# Mutations at the interface between a nanobody and a Chloracidobacterium aldolase

The target was 2-dehydro-3-deoxyphosphogluconate aldolase from Chloracidobacterium: MSADDLLQRFFTRRLIASLRSASAEIAVQSARILIESGIRIIEVPHATPGAMRVIGDIRHQFGDDVAIGIGDAPTIEAVDRAIKANAQFATLAYDNARVVDFCRKRHLLAIPAGATPREVALLAERGASLVRVFPVAAFGGAVYLGHLRRALPNVHLLAAGGINLADVADYFRAGASVVAVGSGLFPSLADGRPDFAALADRARQLLATPIPPLA

The starting binder was a nanobody (VHH) of 125 residues: EVQLVESGGGLVQPGGSLRLSCAASGFPIKFFTMSWVRQAPGKGLEWIGRIVPAGTINYNPSLKSLVTISRDNSKNTLYLQMNSLRAEDTATYYCAKDAPASIGPPGDYDGIDYWGQGTTVTVSS

A model of the two together, with the target as the first chain:
Amino acid sequence: MSADDLLQRFFTRRLIASLRSASAEIAVQSARILIESGIRIIEVPHATPGAMRVIGDIRHQFGDDVAIGIGDAPTIEAVDRAIKANAQFATLAYDNARVVDFCRKRHLLAIPAGATPREVALLAERGASLVRVFPVAAFGGAVYLGHLRRALPNVHLLAAGGINLADVADYFRAGASVVAVGSGLFPSLADGRPDFAALADRARQLLATPIPPLA
Amino acid sequence: EVQLVESGGGLVQPGGSLRLSCAASGFPIKFFTMSWVRQAPGKGLEWIGRIVPAGTINYNPSLKSLVTISRDNSKNTLYLQMNSLRAEDTATYYCAKDAPASIGPPGDYDGIDYWGQGTTVTVSS
């Protein structure tokens, strides 16, 4: 899938699942369930145990049916390893200029983060197609995102960080172009093991979110 | 598939004006940085300017008074207006598209992943 097709998928599907797993095996199983439920964009956090193997396995199993990227990539080395595992995009926790430049030279879709109007505006002025607002819940959630959208009406925003499933519709109403959900998708059983049936139910709940047309 | 097709070139007299178009297909231009670049006969590439997804436009300082970049997102078309043309503006003019990861300074070709075929402008009496 070309980088152009990938960006278009972000703007048509509008939803990202960010994996939360204690092992590579659980991460791959979780991704399979999400994809079978209809999720088409998955972020594998860099800190996931065996993250590069998880990326590679999902890419092998599903090809271009799903978009797979590394999340919160901290270094050039992490991104380079992700590219070798056939990752299609990288999200960043902030505007890490060295990582952003590396992604540019490798033609890898990078989605760096800003939290404030200045940080978001500077990324947009430098050519960002989509700017991650992270960690959005800590800054005031959908209300805060709405203030950013009013200040920067020409910037497409990816809302990420601390988003509950119940709030996803509010982020879209506030003007988010894309919303990412992590821990809100990943329940545990009483003994701490992953609850895969509940994961599937939560994925279906996420996909049922009413989403207004992209501005 | 990505396609960029420039048009509007041709012969023009010194002091004249010309508007170049770049029709894009296979992607929506509103999400990508788009650039104009030219190459005079026997010379290297010269960056003219760009428009980023959010609408900010950057120009080569030496050409800023002579050119205007605009786009029509509904027609998926990029434009270059050139005024007060001189013989040294004779060149092949290329439309170019950056990759989605292209977050960087103006005047840099490293982000460009697709080029049009170019349209030739000849400024002559």

Nothing was measured experimentally; all structures and binding effects were computational predictions. Residues were numbered sequentially along each chain, without an antibody numbering scheme.

In the starting complex, the binder's CDR1 loop lay against D4, L7, Q8 and F11 of the target's N-terminal helix and reached target S129, H156 and L214. CDR2 rested on target G127 and S129. CDR3 ran from the N-terminal helix across the loop carrying target H107 and L109 to the helices bearing target R104 and R126. Each mutant was made from, and compared with, the best design up to that point, termed the parent.

## CDR3 at target R126

The first mutation was G to W at position 104 in CDR3, where the glycine formed a main-chain hydrogen bond with the backbone of target R126. The mutant's predicted grip on the target was looser than the parent's, and it was set aside. The tryptophan lay against target R104, but the bond to R126 disappeared, as did contacts from elsewhere in CDR3 to target H107 and P112. Accommodating the large ring probably displaced the loop.

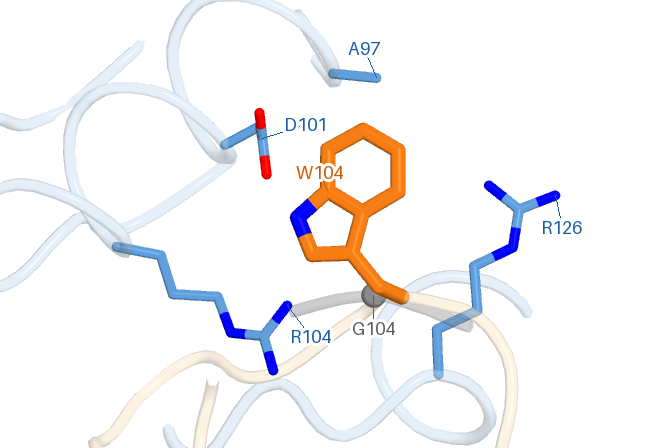
G to W at binder position 104, with the old side chain in gray, the new one in orange, and target A97, D101, R104 and R126 in blue. The close-ups each come from a single predicted structure, whose polar contacts are dashed; some don't hold up in repeat predictions, and the text doesn't count them.

G to L at position 104 replaced the same glycine with an aliphatic side chain. This left the modelled interaction about where it had been, and the parent was retained. Leucine preserved the backbone bond to target R126 and leaned on target R104, which lost its salt bridge to binder D108. The position evidently had room for leucine, with gains and losses that may have cancelled.

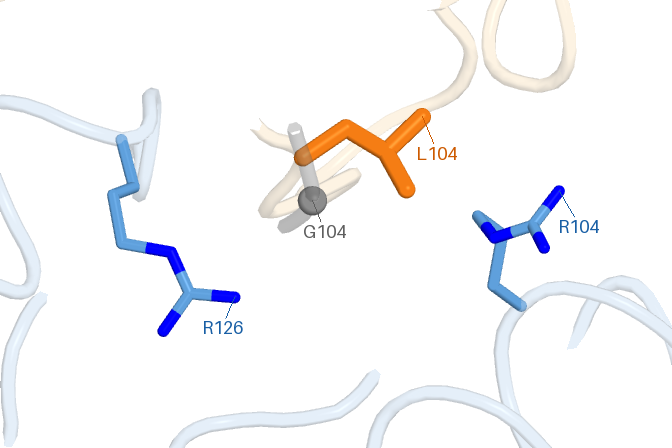
G to L at binder position 104, with target R104 and R126.

## Residues facing target D4

K to N at position 97 changed a CDR3 lysine that formed a salt bridge with target D4. With this mutation, the binder was predicted to hold the target less firmly, so lysine stayed. Asparagine only grazed D4. Being shorter and uncharged, it probably could not replace the attraction between lysine and the carboxylate.

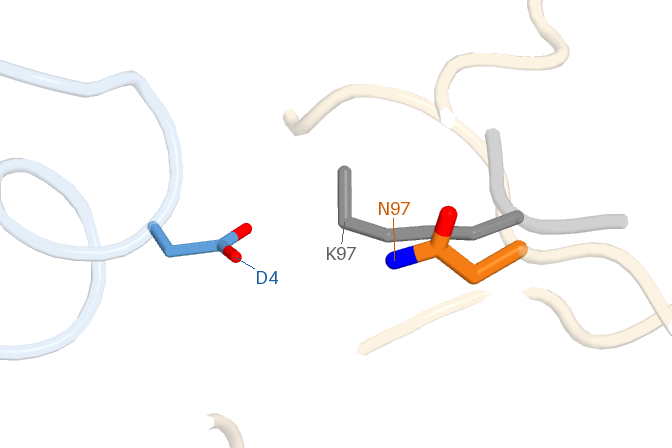
K to N at binder position 97, with target D4.

F to H at position 32 altered a CDR1 ring that rested against target D4 and L7. The computed grip was tighter than before, and this mutant became the parent. Histidine formed a hydrogen bond with D4 in place of the earlier packing, and binder P100 also came into contact with D4. A smaller, polar ring was probably a better neighbor for the acidic side chain.

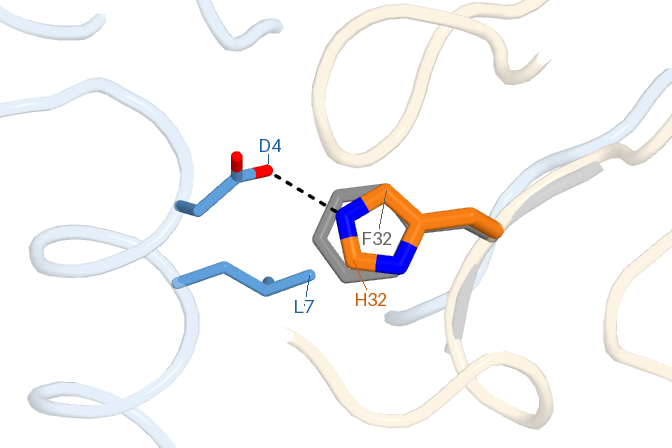
F to H at binder position 32, with target D4 and L7.

## CDR3 along target R104 to H107

S to I at position 102 replaced a CDR3 serine in marginal contact with target R104, R126, G127 and A128. The mutation greatly weakened the predicted interaction and was dropped. Isoleucine pressed against R104, and binder D110 gained a salt bridge to the same arginine. These contacts did not explain the loss, although a branched, nonpolar group may have been a poor fit in these polar surroundings.

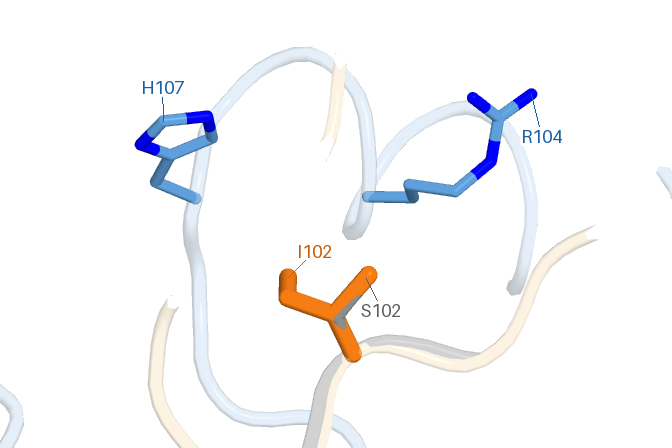
S to I at binder position 102, with target R104 and H107.

D to L at position 113 removed a CDR3 carboxylate that sat near the like charge of target D4. With leucine there, the binder held the target far less firmly in the model, and aspartate was retained. Leucine made contact with target H107, while binder P100 lost contact with target L7. The aspartate may have supported the conformation of CDR3 in a way that outweighed any repulsion.

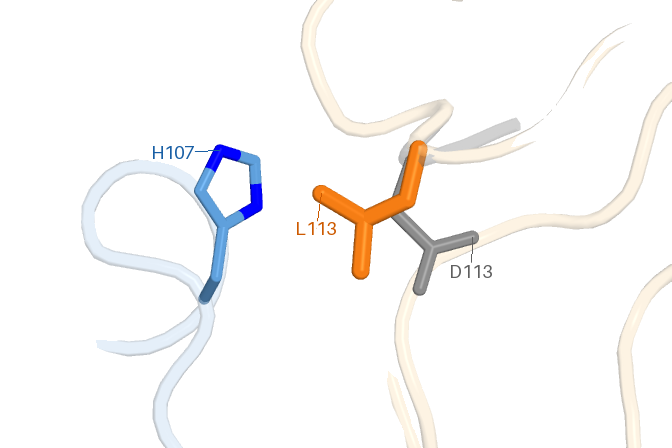
D to L at binder position 113, with target H107.

D to E at position 110 lengthened an acidic CDR3 side chain. In the parent, the aspartate lay near the like charge of target D101, rested on target K105 in a salt bridge, and bonded through its backbone to target H107. The predicted grip was neither appreciably tighter nor looser, and the parent stood. Glutamate kept only the backbone hydrogen bond, suggesting that the side-chain interactions contributed little on balance.

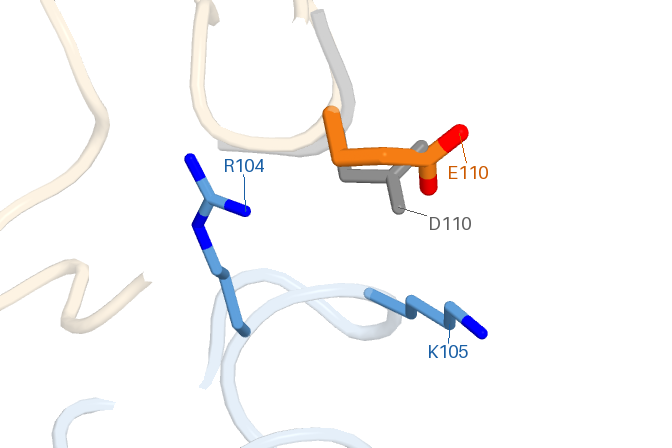
D to E at binder position 110, with target R104 and K105.

I to Q at position 112 exchanged a CDR3 isoleucine that only brushed target H107 for a polar residue. This weakened the computed interaction and was not carried forward. Glutamine found no lasting partner on the target, although binder R50 gained a hydrogen bond to the backbone of target E125. With so little direct contact at stake, the isoleucine's contribution may have been to the binder's own structure.

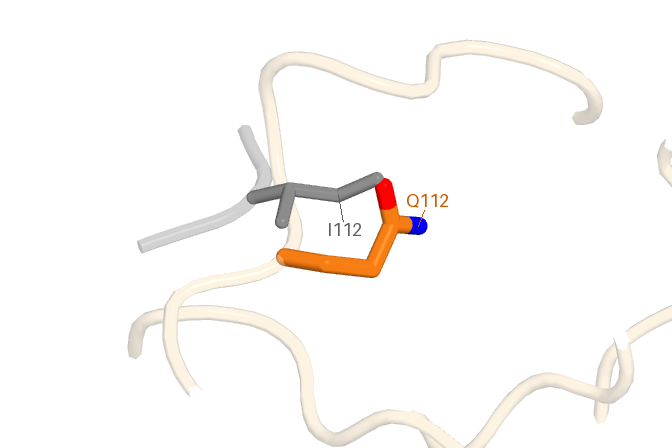
I to Q at binder position 112, with no target residue near enough to be drawn.

## The CDR1 and CDR3 surfaces

H to W at position 32 enlarged the CDR1 ring that was hydrogen-bonded to target D4. With tryptophan, the binder was expected to hold the target much less firmly, and histidine remained. The indole lay against target D4 and L7 without the hydrogen bond, and binder G104 lost its backbone bond to target R126. New contacts elsewhere, with target A124 and A215, evidently did not compensate. Together with the phenylalanine result, this suggested a preference for a compact polar ring.

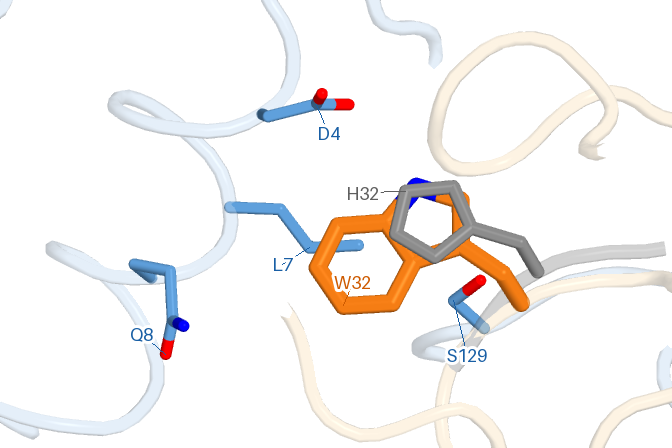
H to W at binder position 32, with target D4, L7, Q8 and S129.

I to L at position 112 moved the branch point of the CDR3 residue that skimmed target H107. The mutant's modelled grip was far looser than the parent's, and it was discarded. Leucine had no persistent target contact, and the other contacts offered no explanation. Since neither glutamine nor leucine could stand in for it, isoleucine's β-branched shape may have mattered more than its hydrophobicity.

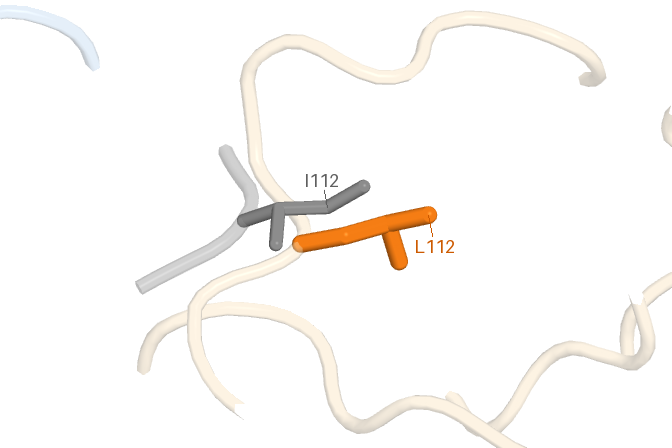
I to L at binder position 112, with no target residue within drawing distance.

P to M at position 100 replaced a CDR3 proline seated against target A3, D4 and L7. The predicted effect was a weaker interaction, so proline was kept. Methionine still touched A3 but exchanged D4 and L7 for target L6 and L109. The proline ring probably fitted the helix surface better and may also have stiffened the loop.

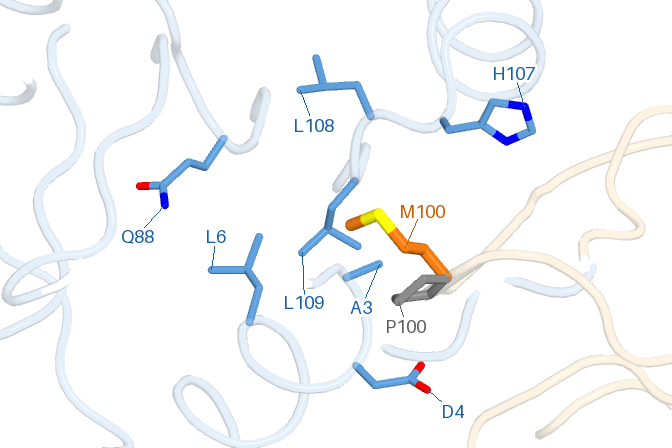
P to M at binder position 100, with target residues including A3, D4, L6 and L109.

G to D at position 104 added a charge to the CDR3 residue whose backbone paired with that of target R126. With aspartate, the binder's computed hold was far less firm, and glycine stayed. The backbone bond survived, and the aspartate formed a salt bridge with target R104 as binder D108 lost its own. Leucine had displaced that bridge with no net penalty, so the likelier cost was in desolvating the new carboxylate or adding charge to an already acidic loop.

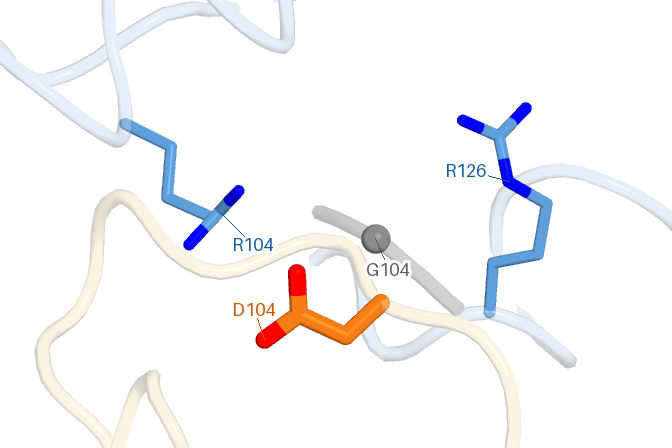
G to D at binder position 104, with target R104 and R126.

## Contacts near target A215 and K105

K to R at position 30 changed a CDR1 lysine that had no stable contact with the target. The predicted grip tightened, and the mutant became the parent, carrying H32 with it. Arginine formed hydrogen bonds with target H156 and the backbone of target A215. In CDR2, R50 bonded to the backbone of target E125 and A54 met target N154. The reach and multiple donors of the guanidinium group plausibly allowed its new bonds, though this did not establish that they caused the gain.

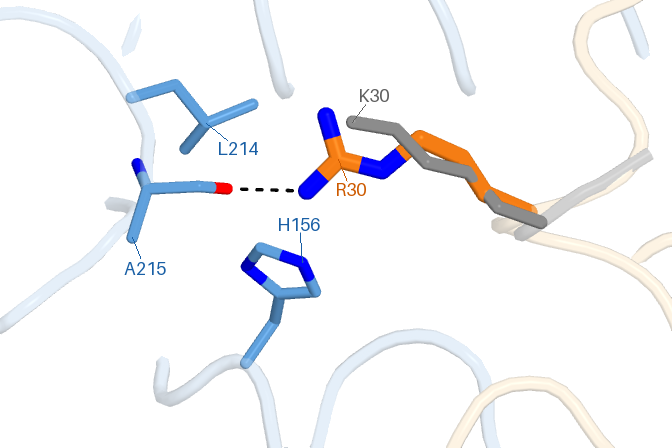
K to R at binder position 30, with target H156, L214 and A215.

D to Y at position 110 put an aromatic ring in place of the CDR3 aspartate that paired with target K105 and bonded through its backbone to target H107. The modelled interaction was essentially unchanged, and the mutation was not adopted. Tyrosine kept the backbone bond and lay against K105 without a salt bridge, while the binder's hydrogen bonds to target H156 and E125 lapsed. As with glutamate, the ion pair appeared dispensable.

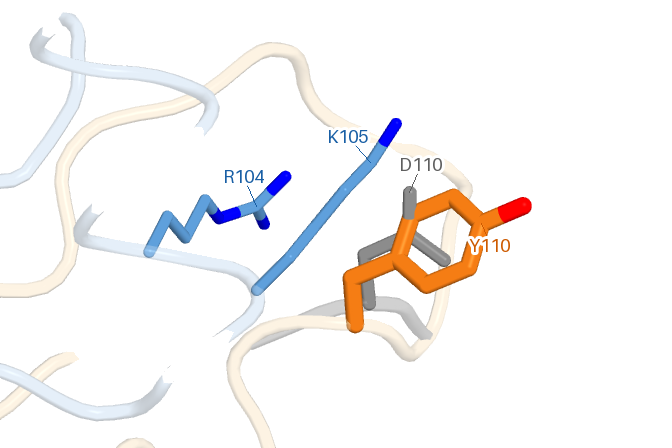
D to Y at binder position 110, with target R104 and K105.

R to E at position 30 reversed the charge of the CDR1 residue bonded to target H156 and A215. With glutamate, the binder was predicted to hold the target about as firmly, and the parent kept its arginine. Glutamate made no sustained contact with the target. The arginine's hydrogen bonds were therefore a doubtful explanation for its advantage over lysine, and the contacts did not show why glutamate did as well.

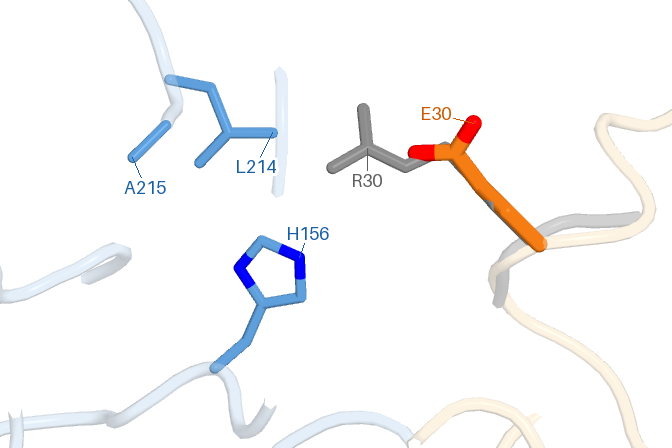
R to E at binder position 30, with target H156, L214 and A215.

## CDR3 around target R104 and L109

D to E at position 98 extended a CDR3 aspartate that only just reached target R104. The computed grip was about the same as before, leaving the parent in place. The longer side chain formed a salt bridge with R104, while binder R30 and R50 lost their bonds to target H156 and E125, respectively. Another acidic partner probably added little at an arginine already paired with binder D108.

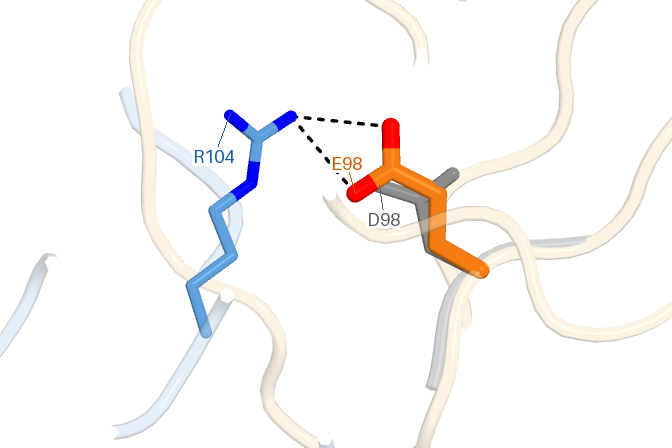
D to E at binder position 98, with target R104.

A to N at position 101 replaced a CDR3 alanine that rested on target L109. The mutation strengthened the predicted interaction and was carried into the parent. Asparagine lay against target L109, A128 and L130, and formed hydrogen bonds with the backbone of target A110, S129 and L130 and with the S129 side chain. Binder I103 also reached target L123, although the bonds to target H156 and E125 were lost. The amide, both a donor and an acceptor, probably satisfied polar groups that a methyl side chain could not.

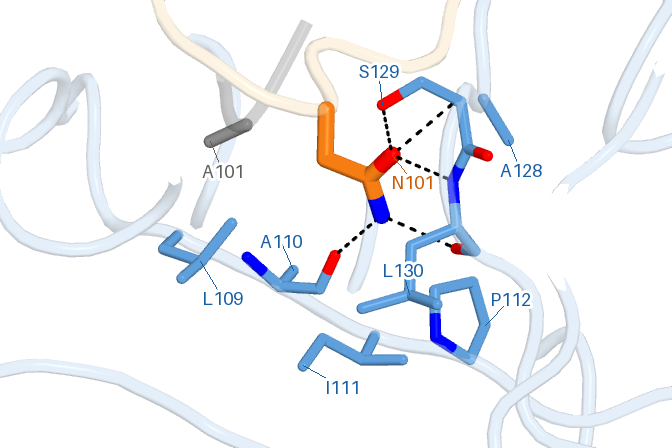
A to N at binder position 101, with target residues including L109, A110, A128, S129 and L130.

D to T at position 108 neutralized a CDR3 residue that formed a salt bridge with target R104. With threonine, the binder held the target about as firmly in the model, and the parent was unchanged. Threonine formed a hydrogen bond with R104, and binder D110 lost its salt bridge to target K105. A neutral polar partner appeared sufficient at this position.

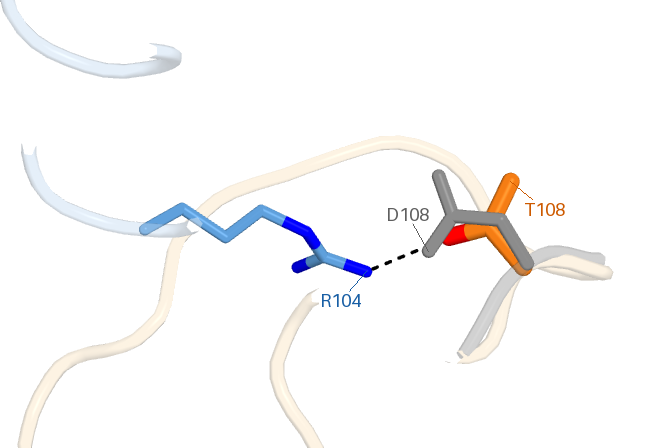
D to T at binder position 108, with target R104.

## The whole interface

The best design combined F to H at position 32, K to R at position 30 and A to N at position 101: EVQLVESGGGLVQPGGSLRLSCAASGFPIRFHTMSWVRQAPGKGLEWIGRIVPAGTINYNPSLKSLVTISRDNSKNTLYLQMNSLRAEDTATYYCAKDAPNSIGPPGDYDGIDYWGQGTTVTVSS

It was predicted to bind far better than the starting nanobody, and its interface was modelled with confidence. The hydrogen bond from binder H32 to target D4 was not among its final contacts, which left that explanation for the histidine's benefit tentative.

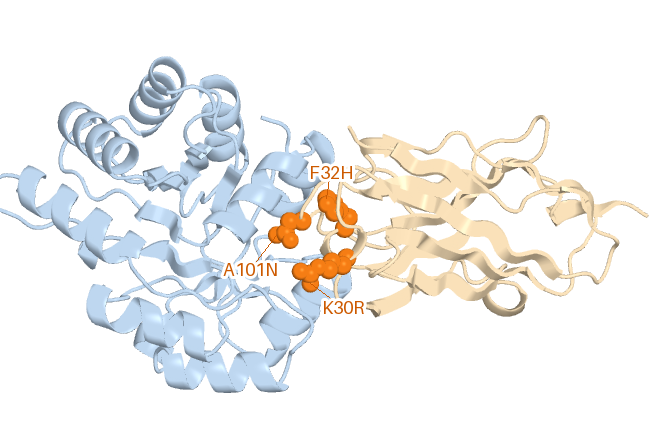
The final complex, with the target in pale blue, the binder in pale orange, and the side chains that differ from the start as orange spheres.

The predictions favored a binder that covered the target's N-terminal helix and engaged the backbone around target A110 and R126 to L130. At the helix, the preferred binder residues were a lysine at 97 to pair with target D4, a compact polar ring at 32 and a proline at 100. Along the target backbone, they were an amide at 101 and a glycine at 104, where leucine was also tolerated. Binder F31, against target L7, F11 and H156, and binder I103, among target V100, P112 and L123, supplied nonpolar packing, although neither was varied. At position 30, arginine was preferred to lysine, but glutamate served about equally.

Salt bridges to target R104 and K105 offered little predicted advantage, and binder positions 98, 108 and 110 accepted the substitutions tried. The predictions argued against tryptophan at 32 or 104, aspartate at 104 and isoleucine in place of the small serine at 102. They also favored leaving binder I112 and D113 intact, even though their direct contacts with the target gave little sign of their importance.